A surface that mixes hydrophobic side chains with many lysines and arginines poses a double problem: a binder has to cover the nonpolar patches while accommodating the charges around them. The autophagy-related protein from Mucor presents such a site, formed by strands and their flanking helices.

The target sequence, which may be one domain of the protein, is: MTTTSKPASFKSRHSFDARLKESKRILSKYPDRIPIICEKVEGNNIARMAKQKYLIPSDICLGQFIYSIRKHIRLSEEKAIYMYIGGNIPAVSESLASLYAQYKDQDGFLYLNYAGENTFGCAL

The starting design is a minibinder of 76 residues: MKKLLEKFDKVKIIFKSGRVEEYIKESIDEEGLYVFLRPKDDPTGILRKWYTYEELEENVKSIRVEGDELIIELNL

Predicted starting complex, target first:
Amino acid sequence: MTTTSKPASFKSRHSFDARLKESKRILSKYPDRIPIICEKVEGNNIARMAKQKYLIPSDICLGQFIYSIRKHIRLSEEKAIYMYIGGNIPAVSESLASLYAQYKDQDGFLYLNYAGENTFGCAL
Amino acid sequence: MKKLLEKFDKVKIIFKSGRVEEYIKESIDEEGLYVFLRPKDDPTGILRKWYTYEELEENVKSIRVEGDELIIELNL
């Protein structure tokens, strides 16, 4: 085995009711922010973030969020990062408010998945 | 843990993997359930992570103070 163990997803670790209660509570306190779960795409060799829960101003565009994530995970300048919602790569110019309106889960979170380029192959 | 977190603006978290994340504690919600942390390594300042106090207390391995900084080791 050459790969590390994967952590369980946010949805698998928390019941629907618990997730809905948390998103409703955080939105009631911060209605101009977007509660985001940002998780690594499985089978990708990009760095895994230790924590997936973020609260981001709604007027921030996806591109700004990606830039901040790159810096937080200290991704090398030559490596790309892609952000997915479901099977789609949204336009980086879209605001998080727009993406939330379009793609929010029934539990009230916006789920994003990130992946890098596999510059070293897919063995990992 | 709550009273200690309320006293410090600088928080360092050491994770099970050995990853170290440095934060500025931004605020504590009025009901005292959440801790909001702004990562120091985000130059835009837009990222906000949040933890519940319950989440931190359930996973804490150690807490110590170094100068003006609170150091928390988590089993996460």

All structures and binding effects described here are computed, and none has been measured.

In the starting model, the binder's fourth strand lies against the target strand containing K53, Y54 and L55. The loop just before it meets the target helix bearing F65, S68 and H72, while the binder's third strand faces the target helix bearing E22, R25, I26 and K29. Each step changes the best design so far and is judged against it.

Step 1 is K49M, and the modelled interaction gets much stronger. In the binder's fourth strand, K49 lies against target K51, Y54 and H72 and forms a hydrogen bond with the histidine. Methionine gives up that bond but touches the same residues. The likely benefit is that a long, flexible side chain still fills the space without placing a positive charge beside target K51. K49M is carried forward.

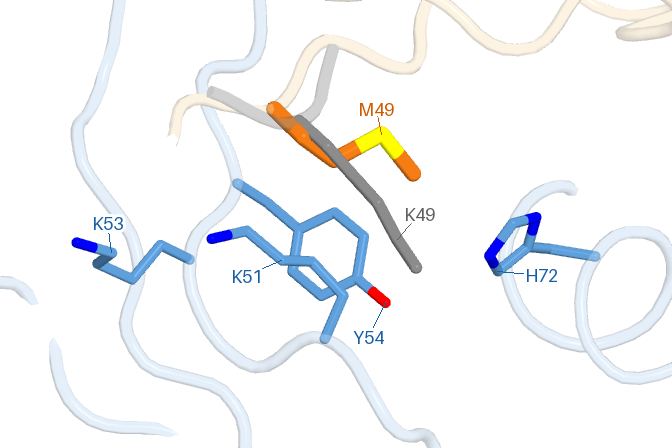
K49M is shown with the old side chain in gray, the new one in orange, and target K51, K53, Y54 and H72 in blue. Here and below, any dashes link polar atoms that lie close in one sampled model; only those that persist from model to model count as bonds in the text.

Step 2 combines Y23M/S27M/I46M, and computed binding goes down. In the binder's second strand, position 23 loses its marginal contact with target K51 and H72, and position 27 trades a hydrogen bond to target Y30 for packing against it. In the loop, M46 meets target I60, Q64 and S68, as isoleucine does. The lost hydrogen bond or methionine's greater flexibility could be responsible, but the three effects cannot be separated. None of these changes is kept.

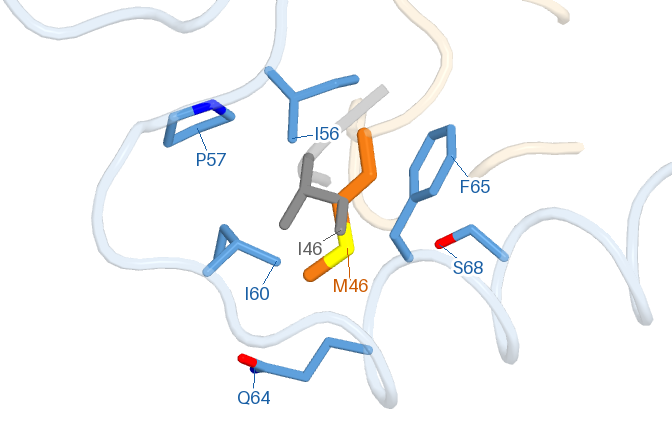
I46M is shown among target I56, P57, I60, Q64, F65 and S68.

Step 3, L47G/R48V/W50I, is predicted to be severely damaging. Beforehand, binder L47 rests against target Y54, F65, S68 and H72, and binder R48 pairs its backbone with target L55. Binder W50 sits among target I26, K53, Y54, L55 and F109 and hydrogen-bonds to target E22. The variant cannot be placed reliably on the target, so its contacts are unknown. Removing the leucine side chain and the broad indole ring plausibly strips away much of the hydrophobic contact, although no single change can be blamed. The set is discarded.

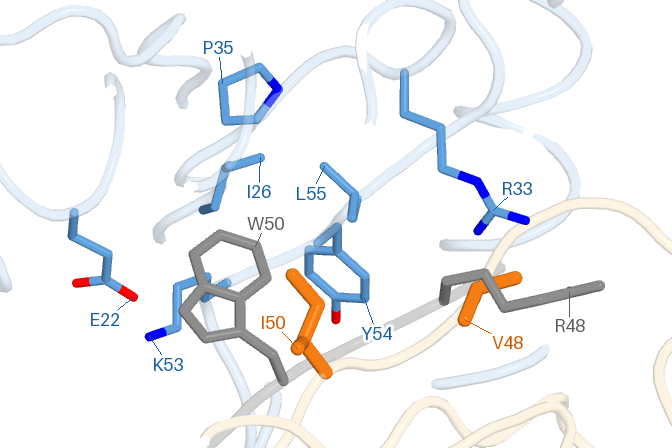
W50I and R48V are shown with target E22, I26, R33, P35, K53, Y54 and L55.

Step 4, R48K, is predicted to be tolerated, with no clear gain. Lysine preserves the strand's backbone hydrogen bond to target L55 and adds packing against target Y30 and R33. Like arginine, however, it holds a positive charge near target R33, which may explain why the two behave alike. The binder retains R48.

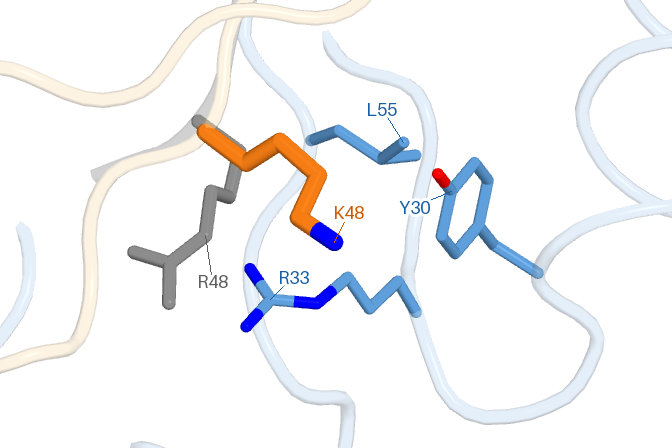
R48K is shown beside target Y30, R33 and L55.

In step 5, M49T leaves computed binding about the same. The shorter threonine still touches target K51, no longer reaches target Y54 and H72, and forms a hydrogen bond to the backbone of target K53. The new polar contact may roughly repay the lost packing. The best design so far keeps M49.

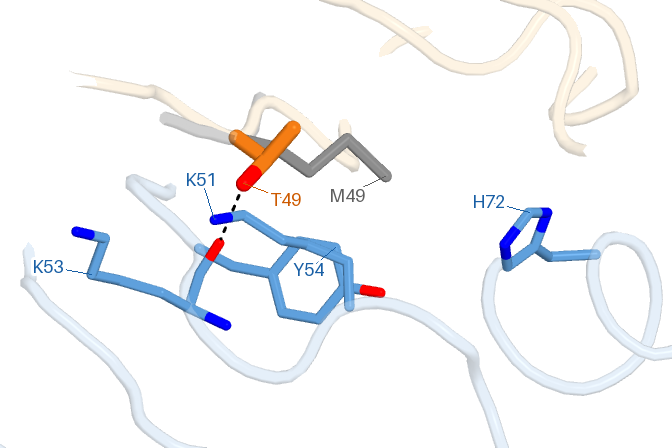
M49T is shown with target K51, K53, Y54 and H72.

With Y34D in step 6, the modelled interface deteriorates. The tyrosine, in the binder's third strand, leans on target E22 and R25, whereas aspartate forms salt bridges with target R25 and K29. Nearby, binder F36 loses contact with target I26, and binder S27 loses its hydrogen bond to target Y30. Exposed salt bridges compete with water, and here they probably fail to make up for the surface an aromatic ring covers. Y34 stays.

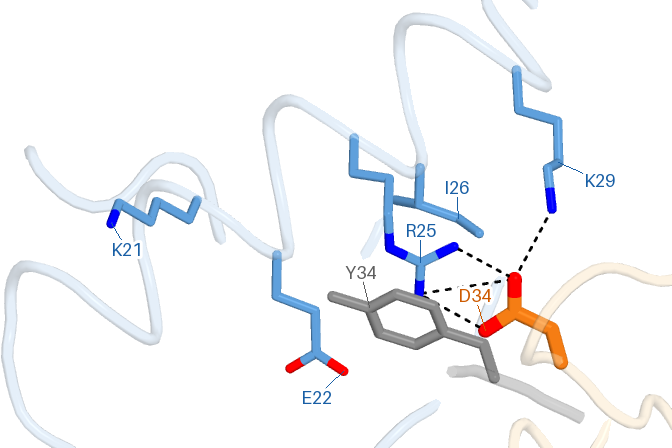
Y34D is shown against target K21, E22, R25, I26 and K29.

Step 7 introduces Y34R/R48I/W50K, and the modelled interaction gets far weaker. No dependable arrangement of the complex emerges, so only the old contacts can guide an explanation. Arginine replaces a ring that lies beside positively charged target R25, and lysine replaces a ring lodged against hydrophobic target I26, L55 and F109. Both look chemically unsuitable. Since step 3 also removes binder W50, the tryptophan is probably important, but both steps alter position 48 and another residue as well. These changes are dropped.

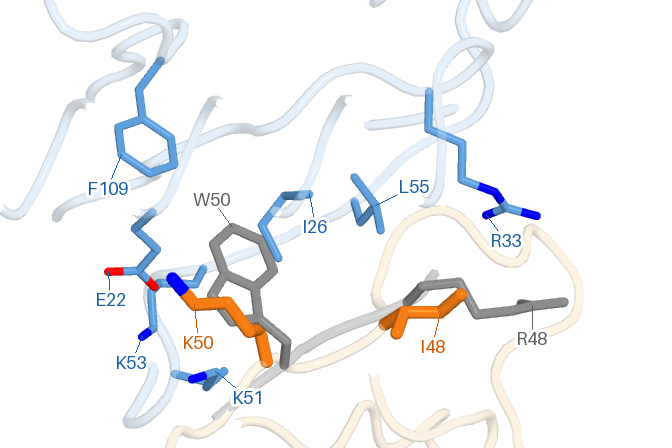
W50K and R48I, laid onto the earlier design's pose, are shown with target E22, I26, R33, K51, K53, L55 and F109.

Step 8, E55V, is inferior by the score. From the binder's second helix, E55 forms a salt bridge with target K53, although it also lies near the negative charge of target E22. Valine makes no lasting contact with the target. The attraction to the lysine thus appears to outweigh the repulsion, and E55 is retained.

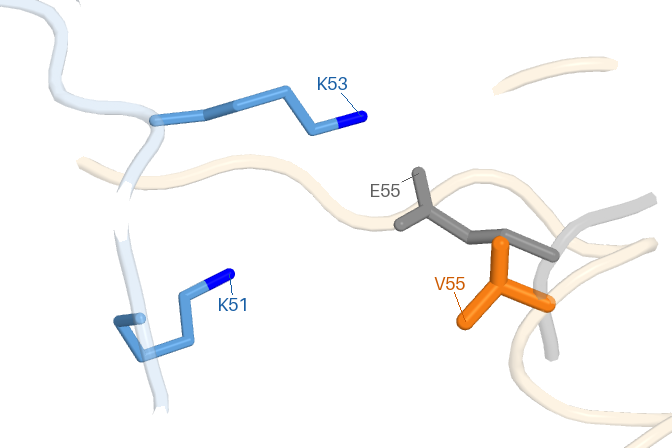
E55V is shown near target K51 and K53.

Step 9 combines R19E/F36Y/R48K, and computed binding goes up. In the binder's second strand, position 19 only grazes target A50 as arginine, and target A50 and H72 as glutamate, but reversing its charge may suit this basic surface. In the third strand, F36 lies against target I26, K29, Y30 and L55, while Y36 instead hydrogen-bonds to target R33. Binder K48 again adds packing against target Y30 and R33. Because R48K alone makes little difference in step 4, the gain probably involves one or both of the other changes, perhaps in concert with it. All three are carried forward.

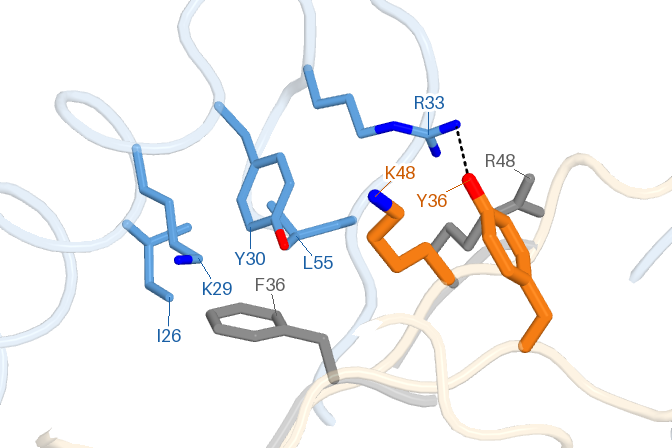
R48K and F36Y are shown with target I26, K29, Y30, R33 and L55.

Step 10 repeats M49T, and the modelled interface improves. Threonine again keeps contact with target K51 and hydrogen-bonds to the backbone of target K53. In this background, however, methionine touches only target K51 and Y54, having already lost target H72. There may therefore be less packing to surrender for the same hydrogen bond than in step 5, an example of how the value of a change can depend on its surroundings. Like methionine, threonine also avoids the original lysine's charge. T49 joins the best design so far.

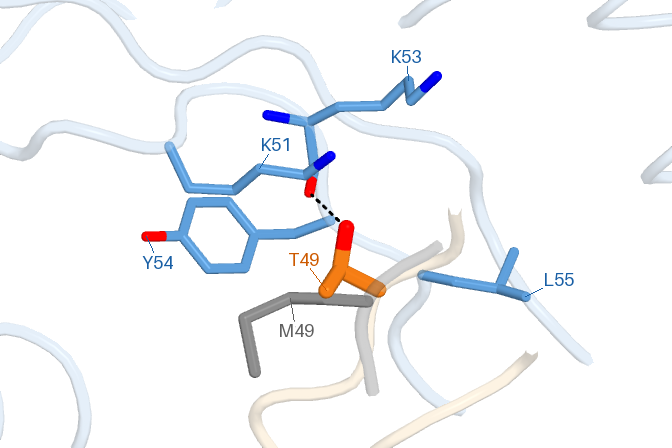
M49T is shown alongside target K51, K53, Y54 and L55.

Step 11, L47D, is predicted to be damaging. This loop leucine nestles among target Y54, F65, S68, I69 and H72. Aspartate exchanges that packing for a salt bridge with target K51 and hydrogen bonds to target S68 and H72, while binder E21 loses its hold on the histidine. Drawing a carboxylate out of water is costly, and the new bonds probably cannot compensate for leaving a hydrophobic pocket unfilled. L47 remains.

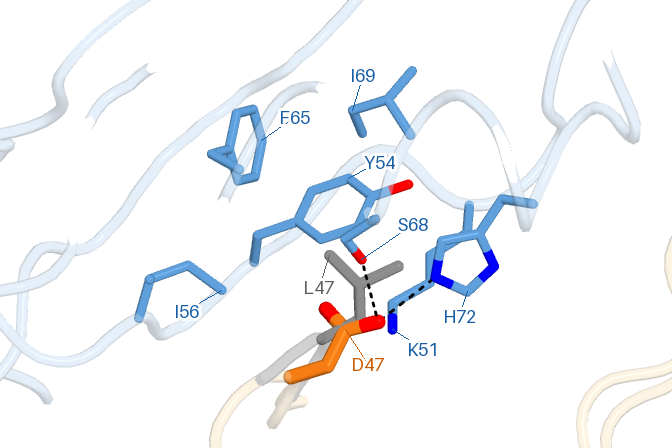
L47D is shown among target K51, Y54, I56, F65, S68, I69 and H72.

With K48V in step 12, the modelled interaction gets weaker. Valine maintains the backbone hydrogen bond to target L55, packs against that residue and removes a positive charge from beside target R33. These contacts look favorable and do not explain the result. Farther away, binder D29 loses its salt bridge with target K29 and binder E31 gains one with target R25, so the cause remains unclear. K48 is kept.

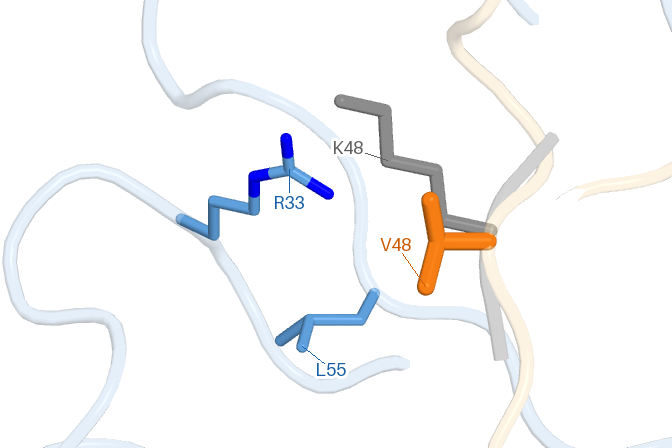
K48V is shown next to target R33 and L55.

In step 13, I46A sends computed binding sharply down. The loop isoleucine rests on target I60 and S68, whereas alanine only brushes target I56, P57, F65 and S68. A methyl group is presumably too small to cover this patch. Contacts also shift elsewhere, including the loss of salt bridges from binder E26 to target R33 and from binder D29 to target K29. The change is rejected.

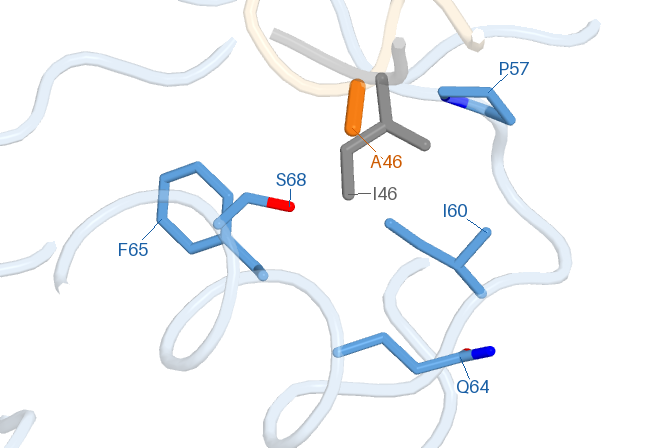
I46A is shown with target P57, I60, Q64, F65 and S68.

Step 14, T52S, is about equal by the score. In the binder's fourth strand, T52 makes only glancing contact with target E22 and R25, and serine makes none that persists. The missing methyl group seems to contribute little, and the design keeps T52.

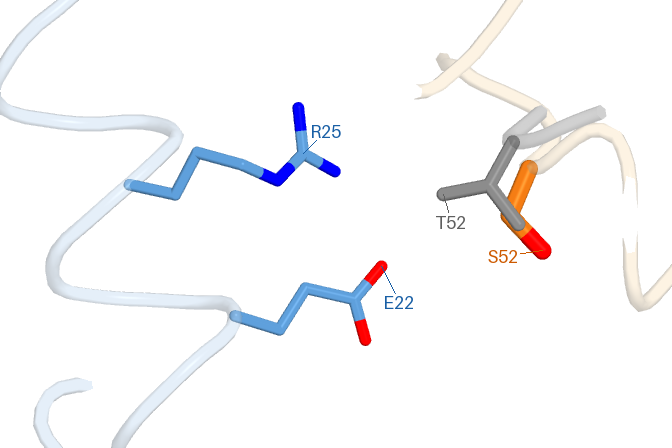
T52S is shown near target E22 and R25.

Step 15, E31K, is predicted to be tolerated, without evident benefit. Either side chain in this binder loop lies against target R25. A charge reversal beside an arginine might seem costly, but E31 forms no salt bridge with it in the best design so far, so there may be little to lose. The change is not adopted.

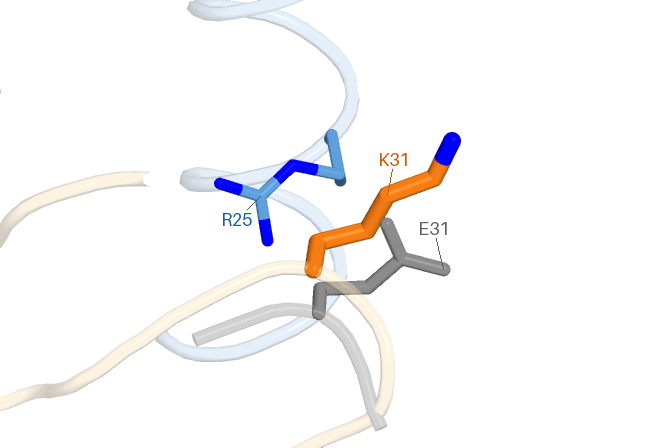
E31K is shown beside target R25.

Step 16 is I46R, and the modelled interface deteriorates. Isoleucine's packing on target I60 and S68 gives way to faint contacts scattered over target R33, L55, I56, P57, Q64 and S68. Together with the alanine result, this suggests that the position needs compact nonpolar bulk, which a long, charged side chain supplies poorly. I46 stays.

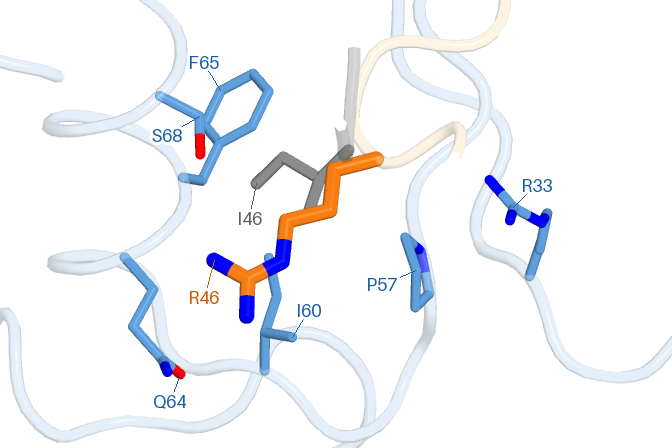
I46R is shown among target R33, P57, I60, Q64, F65 and S68.

The best design overall is the one from step 10, which differs from the start by R19E/F36Y/R48K/K49T. It is far superior to the starting design by the score, and its interface is predicted with confidence.

Its sequence is: MKKLLEKFDKVKIIFKSGEVEEYIKESIDEEGLYVYLRPKDDPTGILKTWYTYEELEENVKSIRVEGDELIIELNL

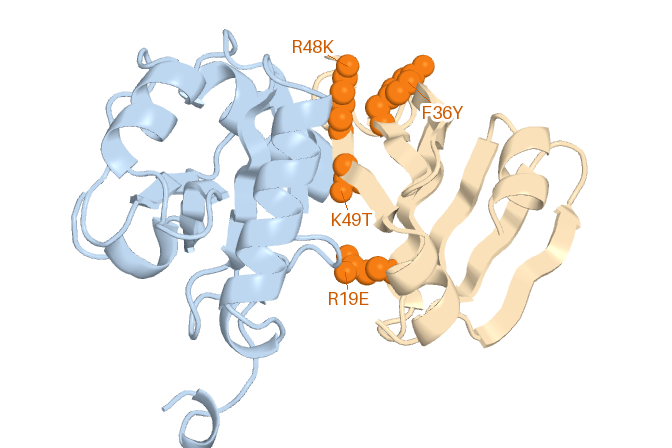
The whole final complex is shown with the target in pale blue, the binder in pale orange, and the side chains that differ from the start as orange spheres.

For this target, the predictions favor an interface built on binder positions 46 to 50. Positions 46 and 47 call for substantial aliphatic side chains, with isoleucine against target I60 and leucine among target Y54, F65 and I69. Position 48 pairs its backbone with target L55 and accepts lysine or arginine, while valine lowers computed binding. Position 49 does best uncharged beside target K51, and in the final background threonine, which bonds to the target backbone, is preferred. Tryptophan at position 50 covers target I26, L55 and F109 and hydrogen-bonds to target E22, although its importance is inferred only from its contacts and from combined changes.

Around this core, the predictions favor tyrosine at binder position 34, glutamate at 55 to pair with target K53, and binder E19, Y36 and K48 as a group. Binder positions 31 and 52 tolerate the changes tried. The things to avoid are shrinking or charging the binder's hydrophobic anchors, placing lysine at its position 49, and giving up close packing merely to gain salt bridges with the target's many positive charges.